The target is a SAM domain-containing protein from Rhizophagus.

Target sequence: MSSSASTSTDPLFEEVKGYSTEQLITYLQTKIFNFKENDFTILRNQRINGQAIVTMTQKEFSNPPFNFIYELARNLSNLIARLNNQNTSYKCLD

Starting antibody Fv, with heavy (HC) and light (LC) chains each numbered sequentially: VH: QVQLQQSGAELVRPGVSVRISCKGSGYTFTDYFMHWVKQSHAKSLEWIGVIDPEKGQTRFNQKFTGKATMTVDKSSSTAYMELARLTSEDSAIYYCARLYHVYLDYWGQGTSVTVSS VL: DIVMTQSHKFMSTSVGDRVSITCKASQDIYNGLAWYQQKPGQSPKLLIYWASKRYTGVPDRFTGSGSGTDYTLTISSVQAEDLALYYCQQFYSSTWTFGGGTKLEIK

Folding the sequences together gives this model.
């Protein structure tokens, strides 16, 4: 299991969930993921905002209309899983 | 008590290369991307680039491609930036700064590089 | 590259005054803007991110506002310790750029 360098640097789940599409893309660009410009165009065209992306799966990223390459889809899925674990871990503390 | 401690001032002649170090302490070094920023003596700020200290992957401002290179040494929690073939235009203060979320929350004290003929 | 313009290089004010520092982007940056303060002899320090969100520990007198291309940092009651250079910076694009800086002088 490969640990991401950004695990402790992720923003709060609720902050990401509130992002507009442009804020989400801005945040994603701070990650050294293998994005191409067309990937961002797809996110814009589908109006994916923070509320939407935190519910998305690797399978959704890999299929139409996104068709992201495996590496990008996995990186996004892992980020989303980490963000959701913040919420779950908070509930499980004490 | 996050600290970024940079190497000392450099006075060098044109054409030489210099390597600046930035040691991170008080946090898990590989969890935070490291950025480098140039401040000219006219006080203008320029973003140089970013390194993922876990994977060693980098992204550069195109203006600095071929001028700057970035590396890390995980075992010493130290980031490095090398500036090649220095000219008087490279005389500046260089900062390392830690990325948190979308902003630079902690900065090194700066390293002055002076290139004199 | 996105050009960030701070039209005033110098501003002079008195303790207790309200001052506003402006920053204009060459295109929409969708609030992807930070403000940094650099006191004499120090490194820059973050004040504001996402155009209006105050960083932890930053006094309430610092307020960020604006949208689109036009952004403002307001200090509601300037204090002597606010003598500094103030920079806006966009983080919207993959190449980050800074404004030219505004030096706030306390008379």

All structures and binding outcomes here are computed predictions, not measurements.

Round 1 puts tyrosine in place of HC Val50 and histidine in place of LC Trp50. This binder is predicted to hold the target far worse than the starting design. Valine packed against target Ile32, and tryptophan against target Tyr19, Gln23 and Thr26. Either patch may be disturbed, but the variant has no reliable pose.

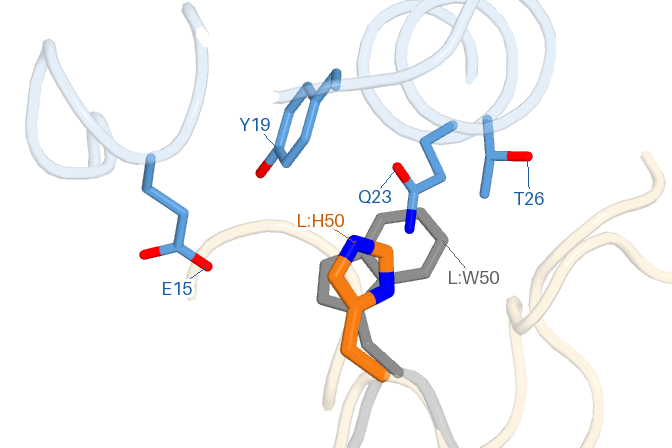
Histidine (orange) in place of LC Trp50 (gray), overlaid on the earlier pose, with target Tyr19, Gln23 and Thr26 (blue). Dashes in these pictures mark polar contacts in a single prediction; the description keeps to bonds found in a majority of the models.

Round 2 tries histidine in place of LC Lys53 and asparagine in place of LC Tyr92. Expected binding is greatly diminished. Lysine formed a salt bridge with target Glu15, and tyrosine hydrogen-bonded to target Glu22 and Arg44. Shorter side chains may not reach these partners, though the new pose is uncertain.

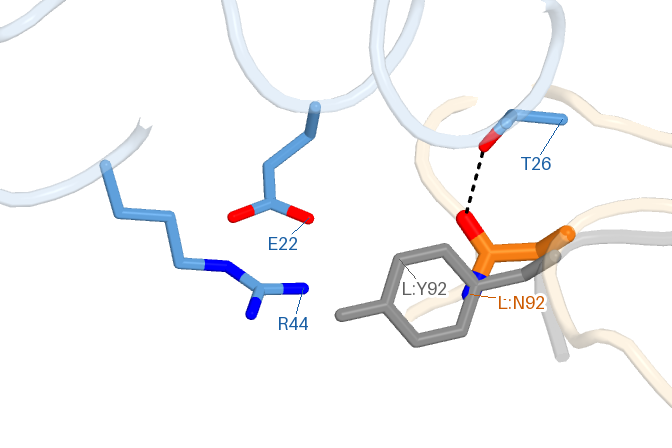
Asparagine in place of LC Tyr92, with target Glu22, Thr26 and Arg44.

Round 3 combines tryptophan in place of HC Phe33, tyrosine in place of HC Leu99, leucine in place of LC Tyr30 and serine in place of LC Trp50. Predicted affinity falls sharply. The original rings lay against target Lys31, Ile32, Glu22 and the Tyr19 patch. Without a dependable pose, no one substitution can be blamed.

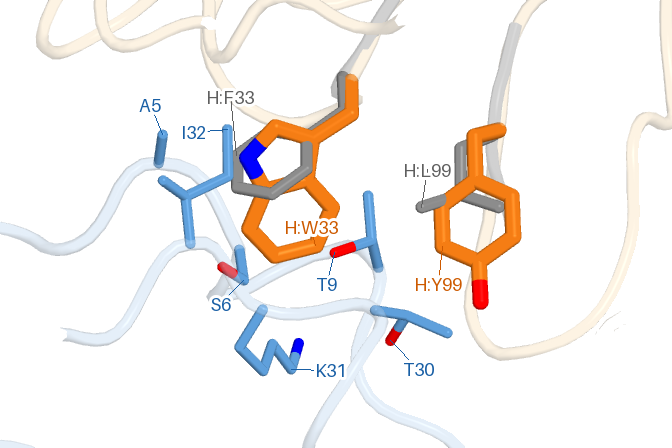
Tryptophan at HC 33 and tyrosine at HC 99, overlaid on the earlier pose, with target Thr30, Lys31 and Ile32.

Round 4 introduces methionine in place of HC Asp31 and glutamate in place of HC Val50. The computed effect on binding is strongly unfavorable. Aspartate only grazed target Thr9, whereas valine met target Ile32. Burying a charge against that hydrophobic residue could be costly, but the new contacts are unresolved.

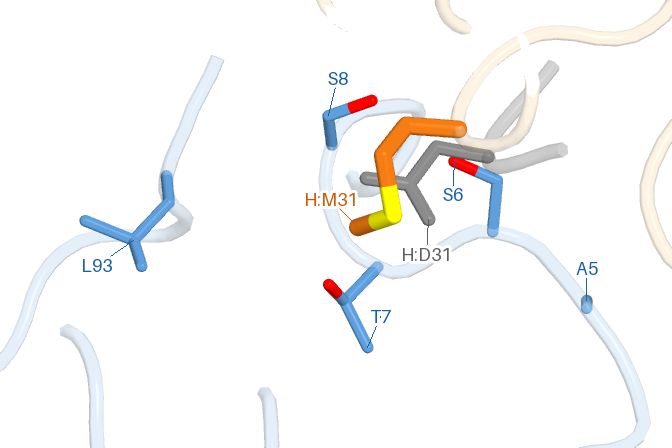
Methionine in place of HC Asp31, with target Ser6, Thr7 and Ser8.

Round 5 tests leucine in place of HC Phe33 and arginine in place of LC Phe91. The predicted verdict is much reduced binding. The HC ring rested on target Lys31 and Ile32, the LC ring on target Thr26. No trustworthy pose emerges, although charged arginine plausibly suits a packing site poorly.

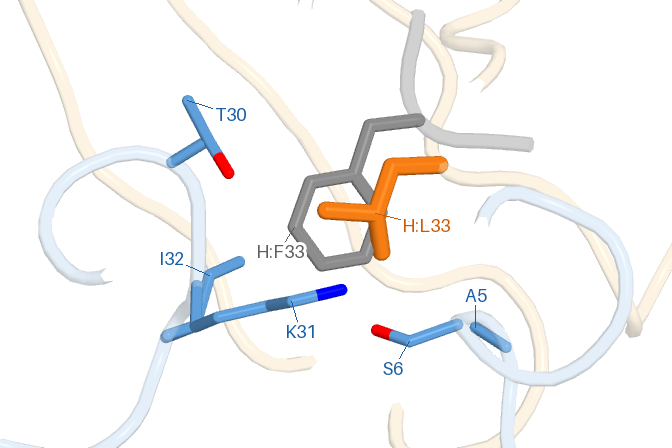
Leucine in place of HC Phe33, with target Thr30, Lys31 and Ile32.

Round 6 puts leucine in place of HC Ile51 and serine in place of LC Phe91. This variant is predicted to bind worse. Either HC residue merely brushes target Ile32, but serine gives up the ring's packing on target Thr26. That loss probably outweighs packing gained by HC Gln57 and HC Val102.

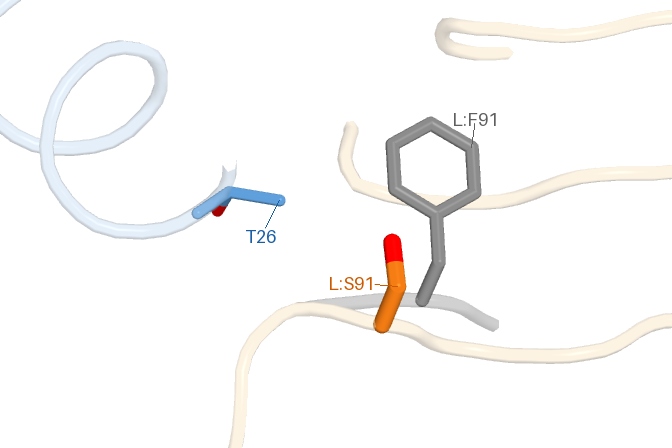
Serine in place of LC Phe91, with target Thr26.

Round 7 brings lysine in place of LC Tyr49 and tryptophan in place of LC Tyr92. The modelled binder holds far less well than the starting design, still the best so far. Framework Tyr49 lightly touched target Glu15. Tryptophan lacks the hydroxyl that Tyr92 could offer target Glu22 and Arg44, a possible cause that the uncertain pose cannot confirm.

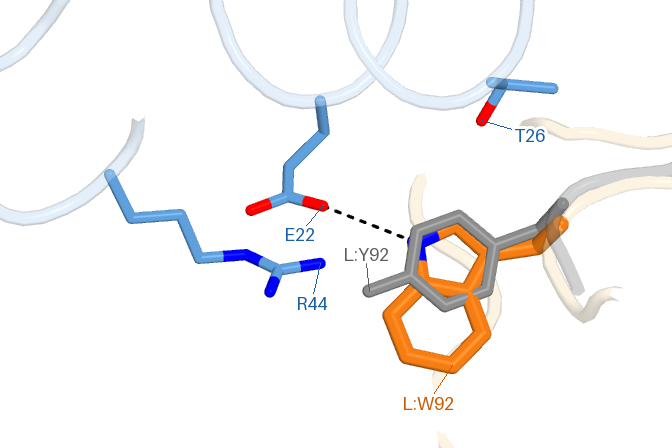
Tryptophan in place of LC Tyr92, with target Glu22, Thr26 and Arg44.

Round 8 tries valine in place of HC Tyr32 and leucine in place of HC His101. Expected binding is greatly improved. Valine loses tyrosine's contact with target Thr9. In the third HC binding loop, histidine packed on target Pro11 and Glu15 and hydrogen-bonded to Glu15 and Tyr19; leucine instead packs against target Leu12 and Glu15.

Hydrophobic contact may be worth more here than hydrogen bonds, which must repay the cost of stripping water from polar groups. Neither substitution is tested alone, and both carry forward as the best design so far.

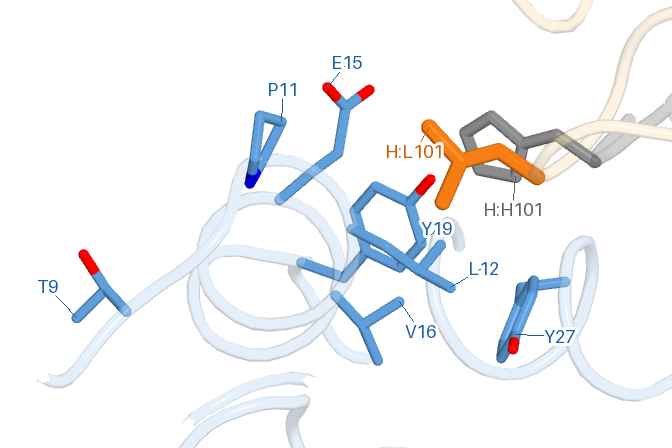
Leucine in place of HC His101, with target Pro11, Leu12, Glu15 and Tyr19.

Round 9 combines leucine in place of HC Phe33, tyrosine in place of HC Lys55, tyrosine in place of LC Phe91 and threonine in place of LC Ser94. Predicted affinity is roughly maintained. Leucine loosens contact with target Lys31 and Ile32, and lysine's hydrogen bond to target Asn75 disappears. LC Tyr91 keeps a ring on target Thr26, threonine packs against target Gln29, and LC Lys53 pairs with target Glu15. Gains and losses may cancel, and the substitutions are not kept.

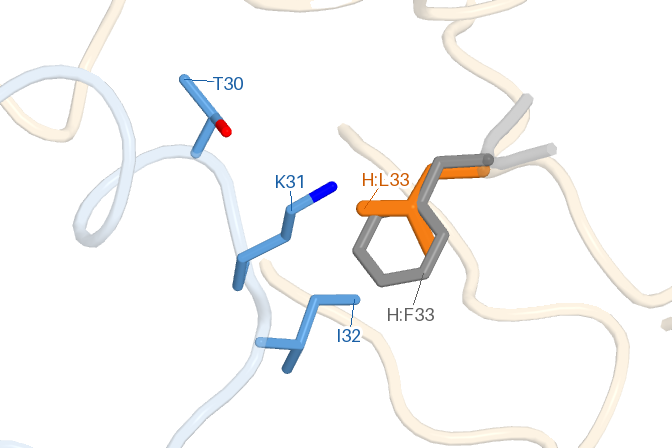
Leucine in place of HC Phe33, with target Thr30, Lys31 and Ile32.

Round 10 introduces methionine in place of HC Thr58, isoleucine in place of HC Leu101, aspartate in place of LC Tyr92 and tryptophan in place of LC Ser94. The computed effect is strongly unfavorable. Isoleucine and tryptophan add contacts, but aspartate sits near target Glu22, probably repelling it. The pose also shifts: HC Phe33 and Val50 leave target Ile32 for target Phe33, and HC Arg59 loses its hydrogen bond to target Gln29.

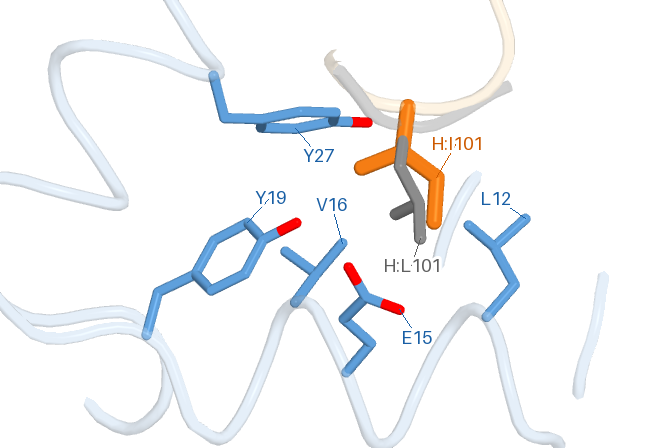
Isoleucine in place of HC Leu101, with target Leu12, Glu15 and Tyr27.

Round 11 tests tryptophan in place of HC Ile51, asparagine in place of both HC Arg59 and HC Leu101, and arginine in place of LC Lys53. The predicted verdict is reduced binding. HC Asn101 hydrogen-bonds to target Thr9 and Glu15, and LC Arg53 forms a salt bridge with that glutamate. These gains may not repay the loss of packing on target Leu12 and of HC Arg59's bonds to the target backbone.

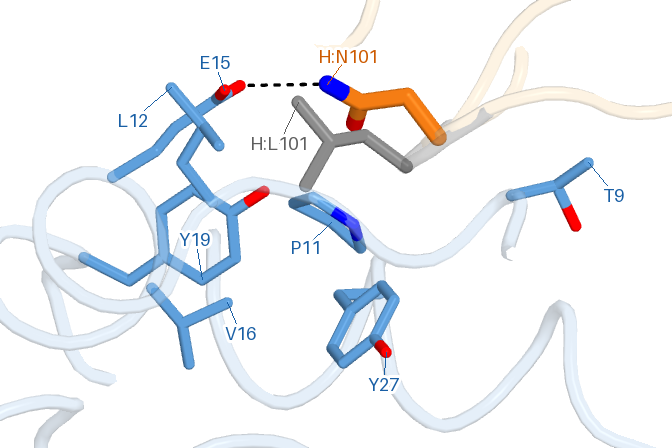
Asparagine in place of HC Leu101, with target Thr9, Leu12 and Glu15.

Round 12 puts methionine in place of HC Thr58, asparagine in place of HC Leu101, tyrosine in place of HC Val102 and glutamine in place of LC Trp50. This variant is predicted to bind far worse. Leucine, valine and tryptophan covered target Leu12, Tyr27 and Tyr19, respectively. More polar or bulkier replacements may spoil that packing, though the variant cannot be placed reliably.

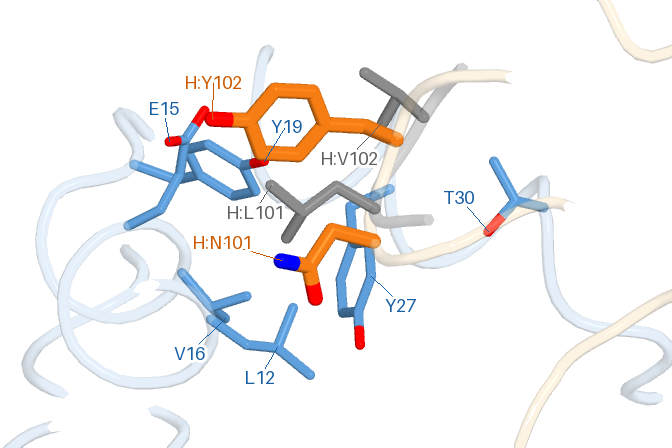
Tyrosine at HC 102 and asparagine at HC 101, overlaid on the earlier pose, with target Leu12, Glu15 and Tyr27.

Round 13 brings valine in place of HC Ile51 and tyrosine in place of HC Leu99. The modelled binder holds far less well than the best design so far. The original residues only skimmed target Ile32 and Thr30, and the new pose is uncertain, so the contacts leave this result unexplained.

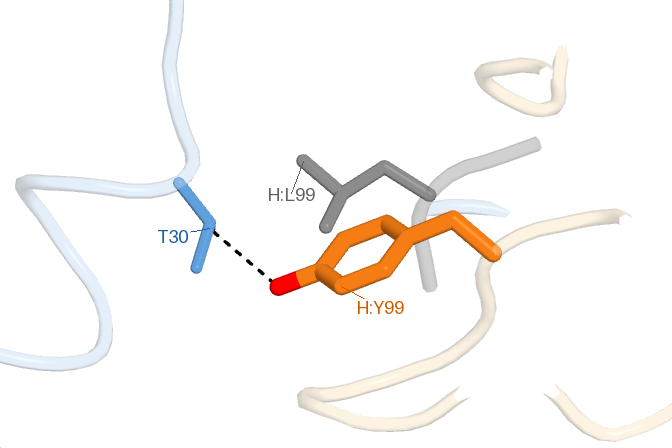
Tyrosine in place of HC Leu99, with target Thr30.

Round 14 tries arginine in place of HC Lys55 and tryptophan in place of HC Leu101. Expected binding is greatly diminished. Arginine loses the hydrogen bond to target Asn75. Tryptophan meets target Pro11 instead of Leu12, which HC Tyr100 also releases. Although the LC gains contacts, the result again suggests that covering target Leu12 matters.

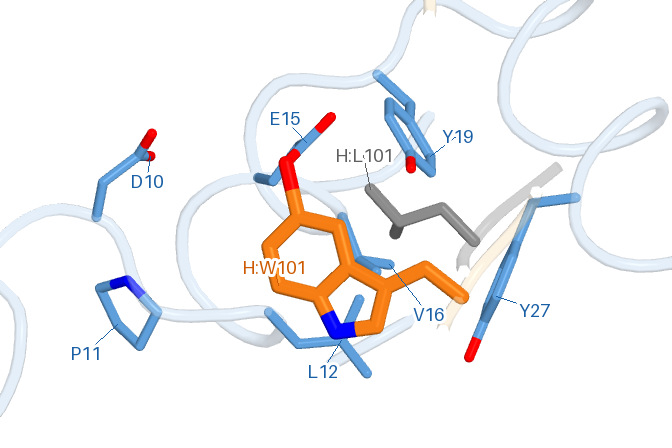
Tryptophan in place of HC Leu101, with target Pro11, Leu12 and Glu15.

Round 15 combines glutamate in place of both HC Asp31 and HC Phe33, serine in place of HC Asp52 and tyrosine in place of HC Lys55. Predicted affinity increases. HC Glu31 reaches target Arg82, where aspartate had no stable partner. HC Glu33 gives up packing on target Ile32 but stays against target Lys31, adding a salt bridge. Serine, like aspartate, grazes target Ile32, and tyrosine loses the bond to target Asn75.

Elsewhere, HC Leu99 settles against target Thr30 and LC Lys53 pairs with target Glu15. Better charge matching is a plausible explanation, though no substitution is isolated. All four carry forward.

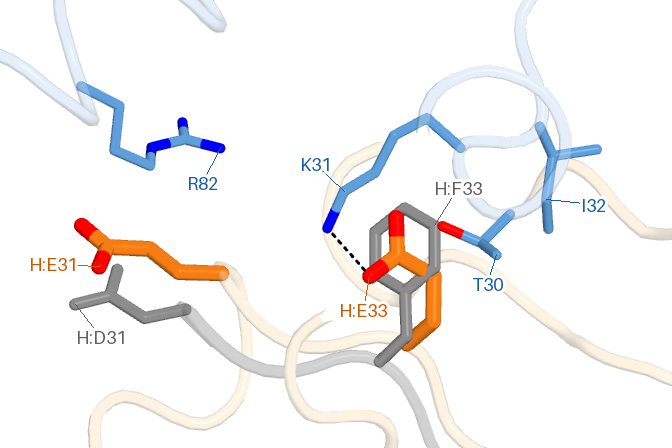
Glutamate in place of HC Phe33 and HC Asp31, with target Lys31, Ile32 and Arg82.

Round 16 introduces aspartate in place of HC Arg59 and lysine in place of HC Tyr100. The computed effect is about neutral. Arginine's hydrogen bond to the backbone of target Gln29 is lost, perhaps offset by new packing of HC Leu101 on target Tyr27. Lysine preserves contact with target Leu12, presumably through its hydrocarbon stem. Neither substitution is kept.

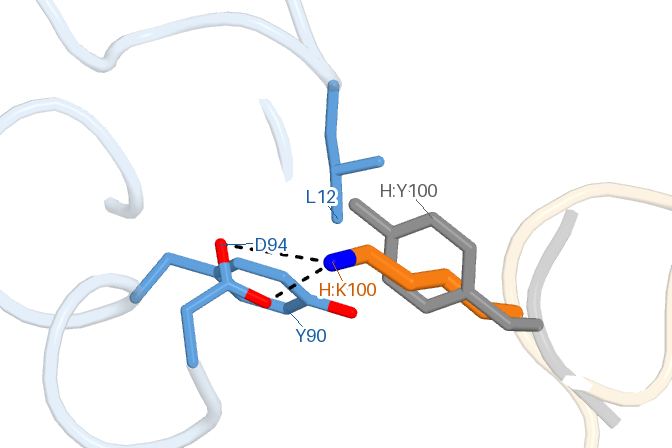
Lysine in place of HC Tyr100, with target Leu12, Tyr90 and Asp94.

The best design overall comes from round 15: VH: QVQLQQSGAELVRPGVSVRISCKGSGYTFTEVEMHWVKQSHAKSLEWIGVISPEYGQTRFNQKFTGKATMTVDKSSSTAYMELARLTSEDSAIYYCARLYLVYLDYWGQGTSVTVSS VL: DIVMTQSHKFMSTSVGDRVSITCKASQDIYNGLAWYQQKPGQSPKLLIYWASKRYTGVPDRFTGSGSGTDYTLTISSVQAEDLALYYCQQFYSSTWTFGGGTKLEIK

It carries HC Glu31, Val32, Glu33, Ser52, Tyr55 and Leu101, with the LC unchanged. It is predicted to bind far better than the start, with moderate confidence in the modelled interface.

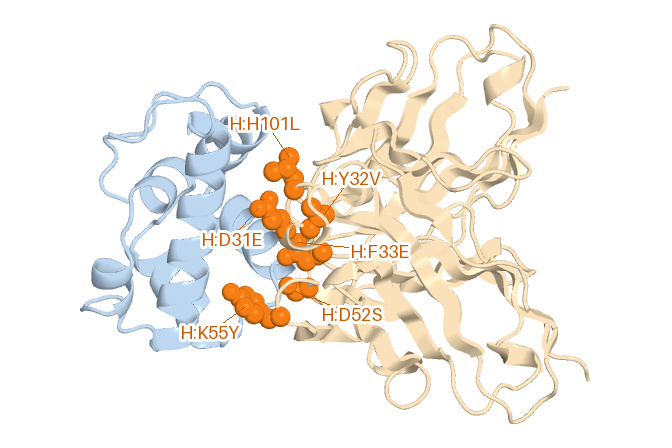
The final complex, with the target pale blue, the binder pale orange and side chains that differ from the start as orange spheres.

The predictions favor nonpolar packing supported by complementary charges, although the grouped substitutions make each preference an inference. Aliphatic side chains suit HC 101 against target Leu12, HC 102 against target Tyr27, HC 99 against target Thr30 and HC 50 against target Ile32. HC 100 can cover target Leu12 with tyrosine or lysine. Aromatic rings suit the LC: Trp50 over target Tyr19, Gln23 and Thr26, and phenylalanine or tyrosine at 91. Among charges, the predictions favor glutamates at HC 31, 33 and 54 facing target Lys31 and Arg82, and LC Lys53 facing target Glu15.

They disfavor designs that shrink LC Trp50 or Phe91, replace LC Tyr92 (including with an acid beside target Glu22), put tyrosine at HC 99, or bring bulk or charge to HC 50. Every variant that replaces HC Leu101 is also predicted to bind worse, even when it gains hydrogen bonds.